Scientist: This site poses a mixed chemical problem. It is mostly helical, with tyrosines, aliphatic side chains and a tryptophan, but charged residues sit among them. A binder has to cover the greasy parts without leaving charges or backbone polar groups badly matched. The target is a DNA alkylation repair protein from the Terrabacteria group, and the binder is a nanobody.

Target sequence: MPYIVGGYLFDKPRDVLYDLARSQNLWERRTAIVSTAYFIKQGDVADTFTIAEMLLNDDHDLIHKALGGWLREAGKKDQQELLRFLDLHAATMPRTALRYAIEHLDKAQRDHYRGMKQAM

Starting binder: EVQLVESGGGLVQPGGSLRLSCAASGGTIGSYEVGWFRQAPGKEREFVAAIDVSEGMTAYADSVKGRFTISADNSKNTAYLQMNSLKPEDTAVYYCAKADDDFNIDWGQGTLVTVSS

The predicted pose of the binder on its target:
């Protein structure tokens, strides 16, 4: 669903993405983050990080995979924003999302964020 | 090359129902995302509903949840919007649209829905 929603919203107010991110429906929450794909392609990563933060506490594995993948892609466009996000959230975010998000960071950075896991 | 034609609009009373159709030609809808949008007079076009035709996954605007249902029938190469419990604020020209993985959106010409006593 990223193509019809994200393609439409690129040059418009994006309030509907945030409504979708707050939805009780899993697929609508997933649509919120994956619809930022076109914005990332154009160099605009802000909504990706904001929506990712909204979804960090989601319980569904499909959301965790989408978060990790799109955080990774946003980080390719703006690594500094990815590092800021990880500094705040790597210790508590879902491990699958973290693994995907850090895939293209260097080894020292990957080891650092992987090691931030919250202690029992 | 895929062309979309909407139909099924008309005048309906509040609380009534309509089913809109979006027939595709020049290709199949099975590989596209299909959406319904609407534009009331003097307002910006707004998102209503979308479906990933291959997977059947759907999303709805808050204003239509529980009342509208998007679907697709690949055998008829057609997407549908079932609109129930219609309200005067649903009055708009409704547009079908499709997109593929290059984010290009192709629009239909629209069908008018008027909800009025």
């Amino acid at each position: 669903m990223p193509y019809i929603v994200g393609g439409y919203l690129f040059d418009k107010p994006r309030d509907v993405l945030y409504d979708l991110a707050r939805s009780q429906n899993l697929w609508e929450r997933r649509t919120a983050i994956v619809s930022t794909a076109y914005f990332i392609k154009q160099g605009d990563v802000a909504d990706t990080f904001t929506i990712a933060e909204m979804l960090l506490n989601d319980d569904h594995d499909l959301i965790h995979k989408a978060l990790g993948g799109w955080l990774r892609e946003a980080g390719k466009k703006d690594q500094q924003e990815l590092l800021r996000f990880l500094d705040l959230h790597a210790a508590t975010m879902p491990r699958t999302a973290l693994r995907y998000a850090i895939e293209h960071l260097d080894k020292a950075q990957r080891d650092h964020y992987r090691g931030m896991k919250q202690a029992m | 090359e895929v062309q979309l034609v909407e139909s099924g609009g008309g005048l309906v009373q509040p609380g009534g129902s309509l089913r809109l159709s979006c027939a595709a030609s020049g290709g199949t809808i099975g590989s596209y995302e299909v959406g319904w949008f609407r534009q009331a007079p003097g307002k910006e076009r707004e998102f209503v509903a979308a479906i990933d035709v291959s997977e059947g996954m759907t999303a709805y605007a808050d204003s239509v949840k529980g009342r509208f249902t998007i679907s697709a029938d690949n055998s008829k190469n057609t997407a549908y919007l079932q609109m129930n419990s219609l309200k005067p604020e649903d009055t708009a020209v409704y547009y079908c649209a499709k997109a593929d993985d290059d984010f290009n959106i192709d629009w239909g010409q629209g069908t008018l829905v008027t909800v009025s006593s």

Numbers simply count along each chain. What holds the starting complex together?

Colleague: First, a caution: nobody has measured affinity here, and both the structures and the binding outcomes are computed predictions. In the model, binder Glu33, in the first loop, hydrogen-bonds through its side chain to the backbone of target Met1, Tyr3 and Ile4. In the second loop, Asp52 packs against target Met1 and Met57 against target Trp27. In the third, Ala99, Asp101, Phe103 and Ile105 cover target Tyr3, Ile4, Gly7, Tyr8 and Tyr38. The framework adds Phe37, Arg45, Phe47 and Trp107 around target Tyr8 and its neighbours, plus a salt bridge from Lys65 to target Glu28. Binder Asp62 sits near target Asp19, a pairing of like charges. This is our first reference.

Scientist: Start with Y32L in the first loop. Tyr32 has no steady contact with the target. What happens to affinity when it becomes leucine?

Colleague: Affinity is predicted to hold about steady, so the reference stays as it was. Leu32 makes no steady contact either. The edit removes an aromatic ring and a hydroxyl, but apparently where the target doesn't feel the loss.

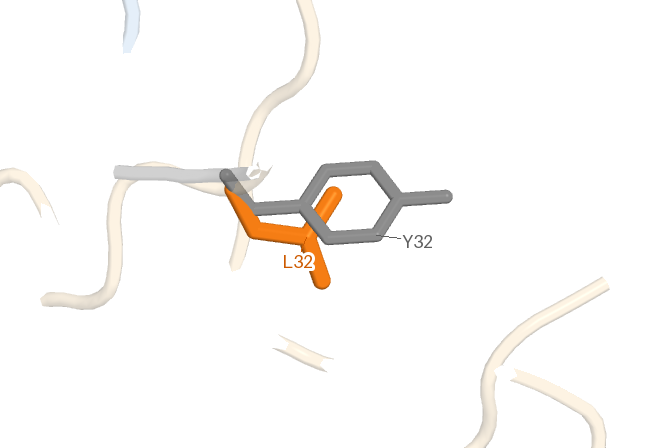
Close-up of Y32L, with the old side chain gray and the new one orange; target residues are blue in these views, but none is close enough to be drawn here. Dashes in these pictures mark polar contacts in a single prediction; only those that persist from model to model count as bonds in the text.

Scientist: Next, I51F in the second loop. Ile51 only grazes target Met1. Could phenylalanine give a tighter hold?

Colleague: No, a looser hold is predicted, and the reference is kept. Phe51 loses even that light touch, and binder Glu33 no longer packs against target Ile4. The larger ring may disturb its surroundings.

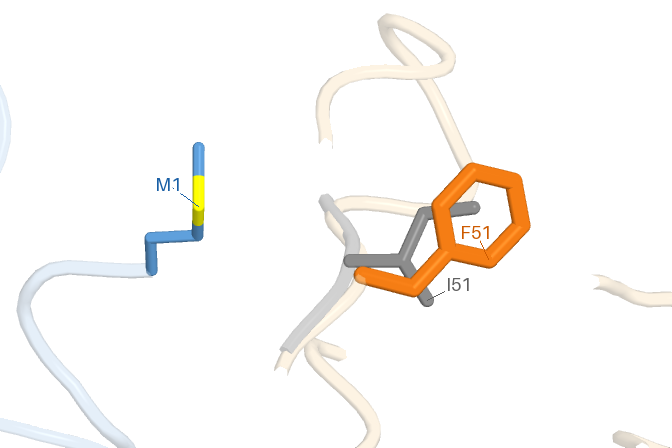
Close-up of I51F beside target Met1.

Scientist: Now three edits at once, M57K/T58F/A97I. Met57 packs on target Trp27; its neighbour Thr58 lightly touches Met1, Trp27 and Glu28; Ala97, at the start of the third loop, grazes Ile4. Is this bad news for binding?

Colleague: Yes, binding suffers badly in the prediction, so the reference doesn't move. The model finds no placement it trusts, which means new contacts can't be read. Trading a greasy side chain for a charged one beside Trp27 could hurt, as could the added bulk, but this step can't separate the three.

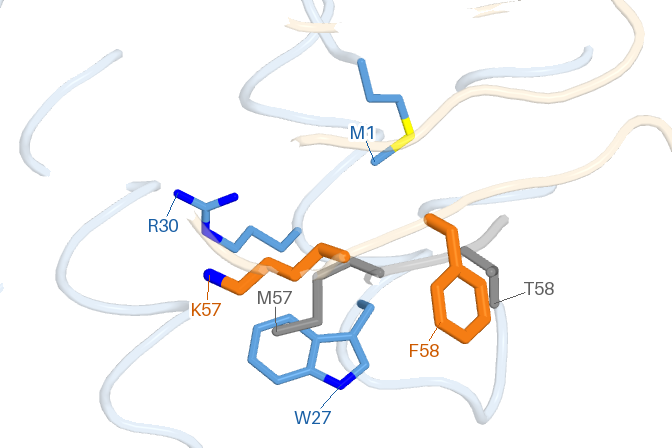
Close-up of M57K and T58F near target Met1, Trp27 and Arg30.

Scientist: D100R, in the third loop. Asp100 just brushes target Tyr3. Which way does binding go?

Colleague: Upward: binding is predicted to improve, and this variant becomes the reference. The contacts don't explain it. Arg100 still only brushes Tyr3, and Glu33 even gives up its hydrogen bond to the Met1 backbone, keeping those to Tyr3 and Ile4. The reversal of charge is the obvious candidate.

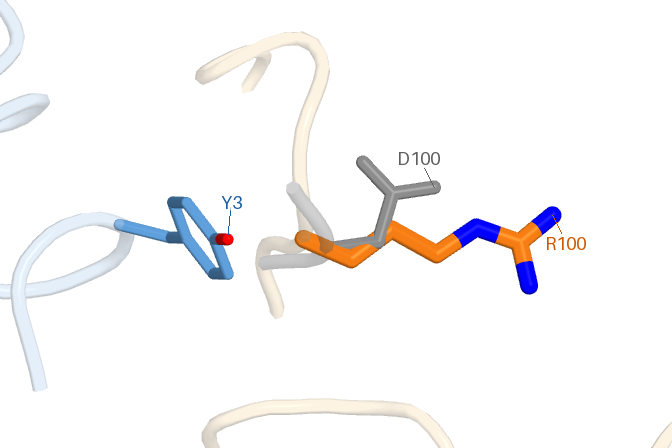
Close-up of D100R beside target Tyr3.

Scientist: Next door, D101L. Asp101 packs on target Tyr3. What happens to affinity when that acid becomes leucine?

Colleague: Affinity is predicted to fall, so Asp101 stays in the reference. Leu101 still packs on Tyr3, and Phe103 even gains contacts with target Gly7 and Lys41. Since contact isn't what is lost, the missing negative charge is the likelier cause.

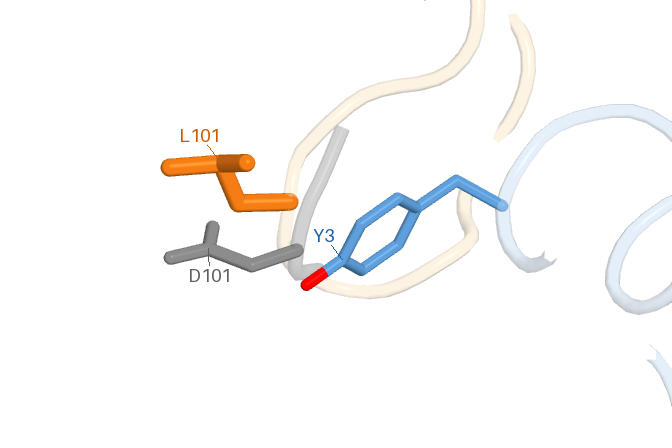
Close-up of D101L beside target Tyr3.

Scientist: Back to the second loop with A50F. Ala50 packs on target Met1. Could a large aromatic there tighten the hold?

Colleague: No, a much looser hold is predicted, and the reference remains. The model can't settle on a pose. Phenylalanine is far larger than alanine, so crowding is a fair guess.

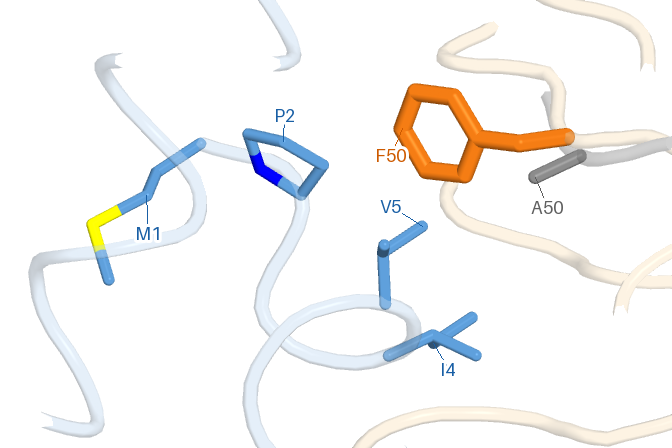
Close-up of A50F near target Met1, Pro2, Ile4 and Val5.

Scientist: Then A97L alone. Ala97 lightly touches target Ile4. Is more grease bad news here?

Colleague: Yes, binding is predicted to drop sharply, and Ala97 is retained. There is again no reliable pose to read. Leucine suits a greasy neighbour like Ile4 in polarity, so its size is the more plausible problem.

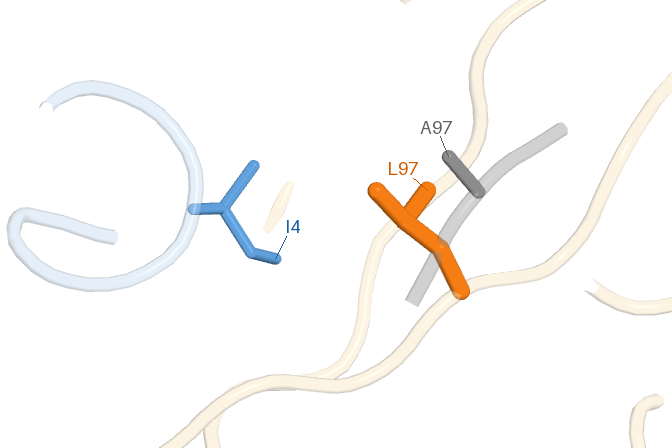
Close-up of A97L beside target Ile4.

Scientist: Another set of three: D52E/A99V/R100D. Asp52 packs on target Met1, Ala99 on Tyr3 and Ile4, and Arg100 brushes Tyr3. Which direction?

Colleague: Downward: binding is predicted to deteriorate a great deal, leaving the reference in place. The complex isn't placed with confidence. One edit undoes the favourable arginine, while the others add a little bulk, so blame can't be assigned to any one of them.

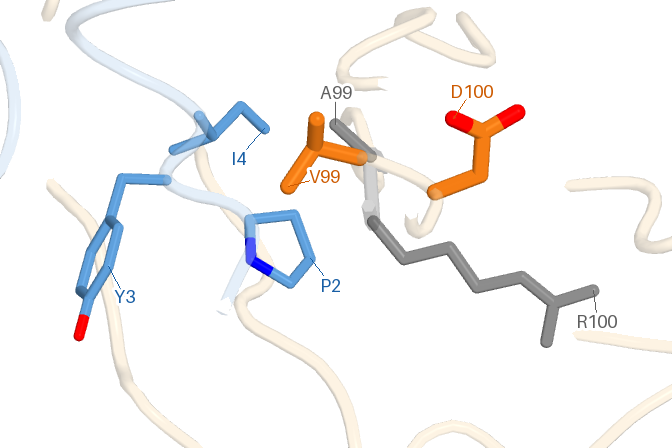
Close-up of A99V and R100D near target Pro2, Tyr3 and Ile4.

Scientist: E33R/D52N/T58I. Glu33 hydrogen-bonds to the backbone of target Tyr3 and Ile4 and packs along Met1 to Ile4. Asp52 packs on Met1, and Thr58 lightly touches Met1, Trp27 and Glu28. What happens to affinity?

Colleague: It is predicted to fall steeply, and the reference carries on unchanged. No dependable contacts emerge. Two acids are lost together, one replaced by a positive charge, which may be the trouble, though the trio doesn't show which edit matters most.

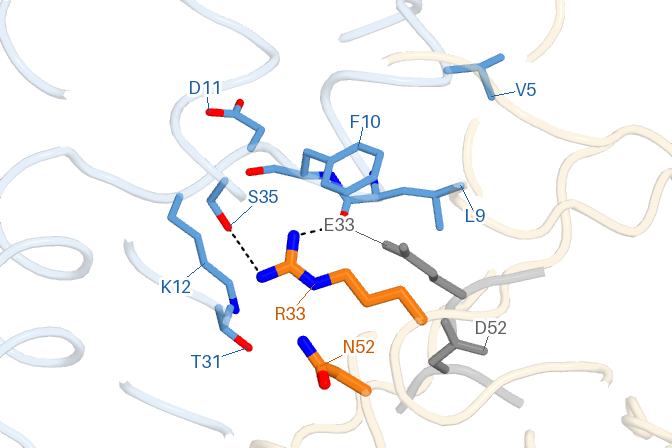
Close-up of E33R and D52N, with target residues Val5, Leu9, Phe10, Asp11, Lys12, Thr31 and Ser35 drawn.

Scientist: A59F, at the end of the second loop. Ala59 makes light contact with target Met1, Leu20, Glu28 and Thr31. Could filling that space tighten the hold?

Colleague: No, the hold is predicted to become much looser, so alanine stays. The pose is too uncertain to interpret. With four target residues already around a tiny side chain, there is probably little room for a ring.

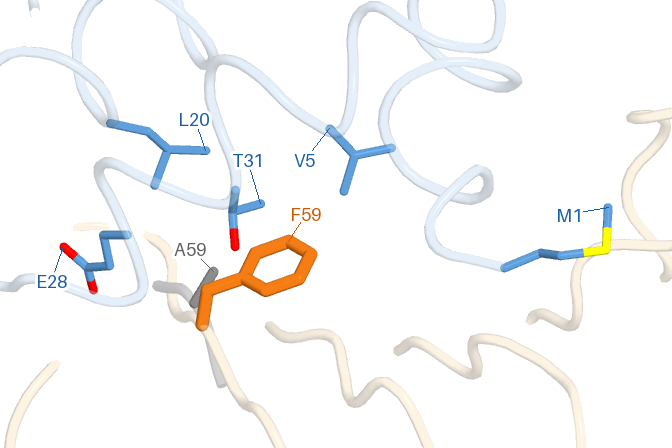
Close-up of A59F near target Met1, Val5, Leu20, Glu28 and Thr31.

Scientist: D52N by itself, then. Asp52 packs on target Met1, and asparagine is nearly the same size. Is that bad news?

Colleague: Yes, binding is predicted to suffer heavily, and the reference keeps Asp52. The model offers no trustworthy pose. Because size hardly changes, loss of the negative charge is the natural suspect. It also shows that this edit alone could have sunk the previous trio containing it.

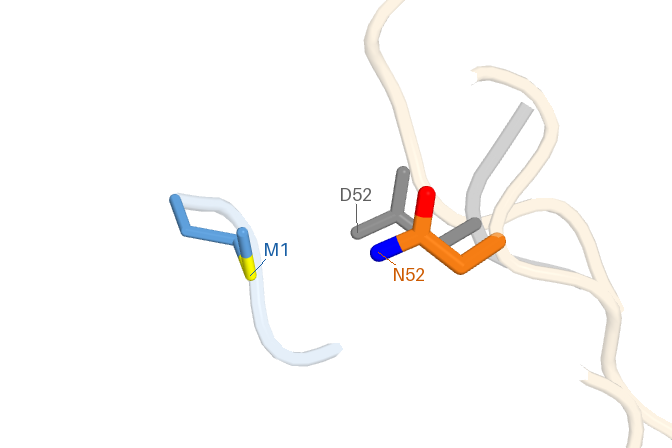
Close-up of D52N beside target Met1.

Scientist: M57I/A99G/F103Y. Met57 packs on target Trp27, Ala99 on Tyr3 and Ile4, and Phe103 on Tyr3 and Tyr38. Which way does binding move?

Colleague: Upward: a gain in binding is predicted, and all three edits enter the reference. Ile57 still packs on Trp27. Gly99 only skims Tyr3 and Ile4, while Tyr103 covers Pro2, Tyr3, Gly7 and Tyr38. Ile105 lets go of Gly7. Tyrosine keeps the ring and adds a polar hydroxyl, which may help, but the credit belongs to the set.

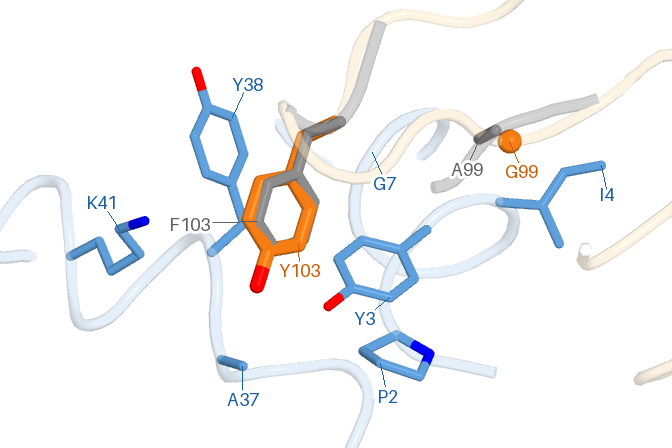
Close-up of F103Y and A99G near target Pro2, Tyr3, Ile4, Gly7, Ala37, Tyr38 and Lys41.

Scientist: G35E/D101W/Y103F. Gly35, in the first loop, grazes target Ile4; Asp101 packs on Tyr3; Tyr103 packs on Pro2, Tyr3, Gly7 and Tyr38. What happens to affinity?

Colleague: A large fall is predicted, so none of these edits is adopted. There is no confident pose to compare. Putting a charged, much bigger side chain in place of glycine near Ile4 looks costly, but the other two edits may contribute.

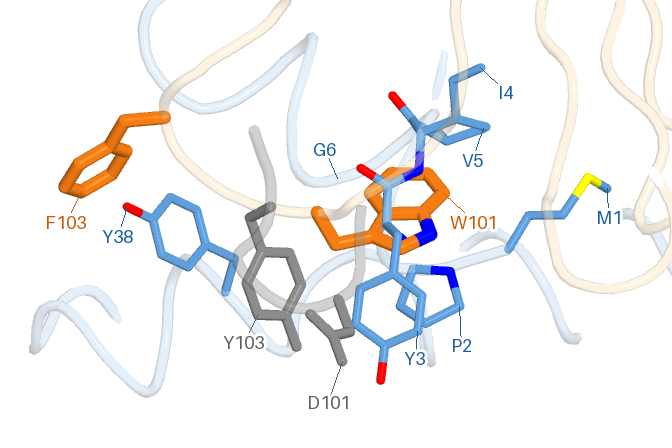
Close-up of Y103F and D101W, the variant laid onto the earlier design's pose, with target Met1, Pro2, Tyr3, Ile4, Val5, Gly6 and Tyr38.

Scientist: S54E/G99V/Y103F. Ser54 has no steady target contact, Gly99 skims Tyr3 and Ile4, and Tyr103 has the contacts you just heard. Could this combination hold tighter?

Colleague: No, a far looser hold is predicted, and the reference stands. The placement can't be trusted. Valine's extra bulk at 99 could matter, as could the lost hydroxyl at 103; the step doesn't tell them apart.

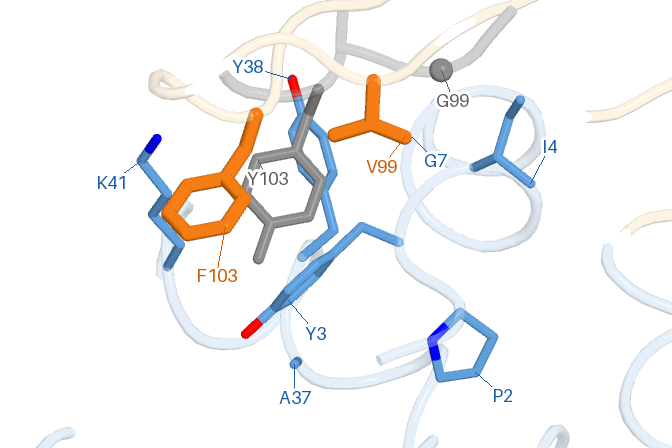
Close-up of Y103F and G99V near target Pro2, Tyr3, Ile4, Gly7, Ala37, Tyr38 and Lys41.

Scientist: E33I alone. Glu33 packs on target Met1, Tyr3 and Ile4 and hydrogen-bonds to the backbone of Tyr3 and Ile4. With greasy neighbours like those, is isoleucine bad news?

Colleague: Yes, the predicted loss of binding is large, and Glu33 stays. No reliable pose replaces the old one. Isoleucine's side chain can't make those hydrogen bonds, which is the simplest explanation.

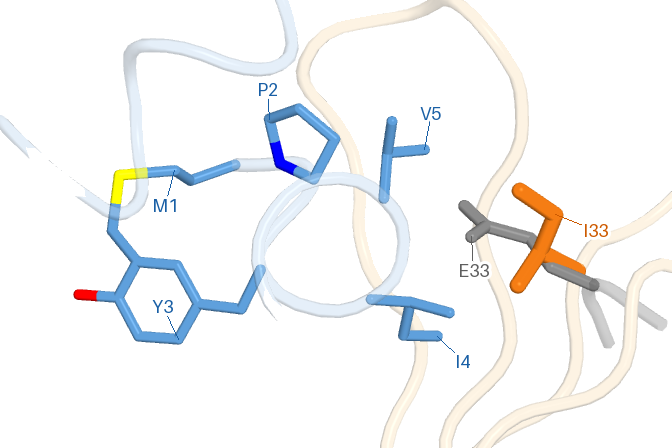
Close-up of E33I near target Met1, Pro2, Tyr3, Ile4 and Val5.

Scientist: Its neighbour, V34I. Val34 lightly touches target Ile4. Any direction to the change?

Colleague: Upward: binding is predicted to improve, and Ile34 joins the reference. Its own touch on Ile4 stays light, while Asp52 now packs on target Met1. One extra carbon of greasy bulk seems to be tolerated here and may help the loops settle.

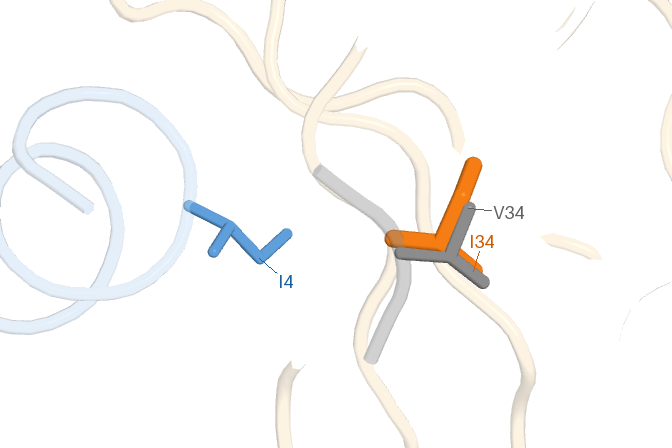
Close-up of V34I beside target Ile4.

Scientist: R100V. Arg100 barely reaches target Tyr3. What does affinity do if the charge goes?

Colleague: It is predicted to fall a long way, so the reference keeps Arg100. No pose is reliable enough to show new contacts. Losing the positive charge is the likely reason, even though the arginine's contact was so slight.

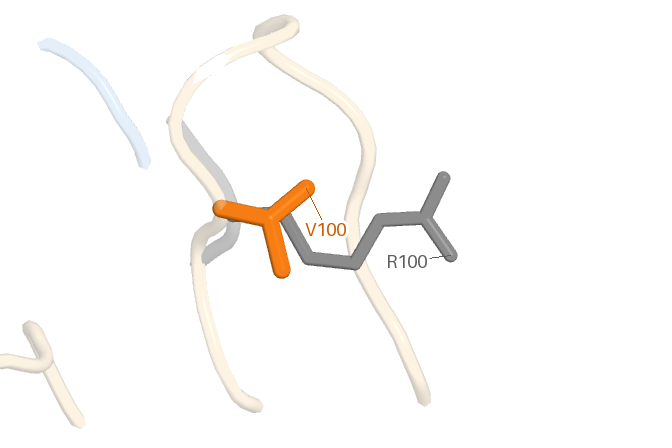
Close-up of R100V, with no target residue close enough to be drawn.

Scientist: And I57L. Ile57 packs on target Trp27. Could leucine, equally greasy and the same size, improve the hold?

Colleague: No, a much looser hold is predicted, and isoleucine is kept. Leu57 still packs on Trp27, but Asp52 loses its packing on Met1. That lost contact is the only clue, and it hardly accounts for so large a drop.

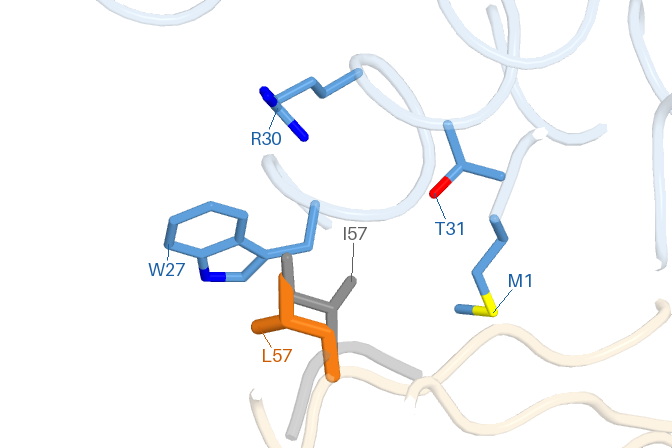
Close-up of I57L near target Met1, Trp27, Arg30 and Thr31.

Scientist: So where does the reference end up?

Colleague: With V34I/M57I/A99G/D100R/F103Y relative to the start, and predicted to bind far better than it.

Final binder: EVQLVESGGGLVQPGGSLRLSCAASGGTIGSYEIGWFRQAPGKEREFVAAIDVSEGITAYADSVKGRFTISADNSKNTAYLQMNSLKPEDTAVYYCAKGRDDYNIDWGQGTLVTVSS

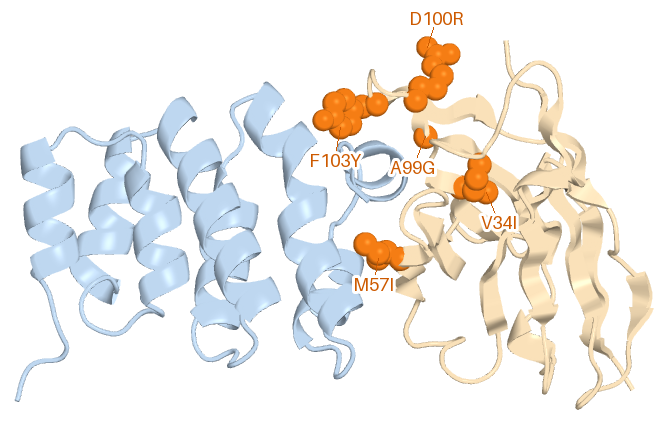
The whole final complex, with the target pale blue, the binder pale orange and the side chains that differ from the start shown as orange spheres.

Scientist: What does this target want from a binder, then?

Colleague: The predictions favor acids at two places facing the start of the target chain. Glu33 hydrogen-bonds to the backbone of Tyr3 and Ile4, and Asp52 packs on Met1; replacing either alone, with isoleucine or asparagine respectively, is costly. Asp101 against Tyr3 also looks better acidic than as leucine. Beside it, arginine at 100 is favored over both aspartate and valine, though its contacts don't show why.

Scientist: And the greasy parts?

Colleague: An aromatic at 103 covers Tyr3 and Tyr38. Tyrosine is the favored choice, but it was only ever changed alongside other residues, so its own share is unproven. At 57, facing Trp27, isoleucine is favored over leucine; its advantage over methionine rests on a combined step. Isoleucine at 34 gets a clearer vote, having been tried alone. Phe37, Phe47, Ile105 and Trp107 cover the greasy stretch around Ile4, Val5, Tyr8 and Val16, while Lys65 pairs with Glu28. Those positions were never varied, so their importance is read from contacts only.

Scientist: What should a designer avoid?

Colleague: Bulk where the fit is close. The predictions favor keeping alanine at 50, 59 and 97, and not enlarging Ile51 to phenylalanine. Glycine at 99 looks suitable, though again only from combined edits. The wider lesson is that a greasy neighbour doesn't always call for a greasier or larger side chain: here, the modelled interface also depends on well-placed charges and small residues.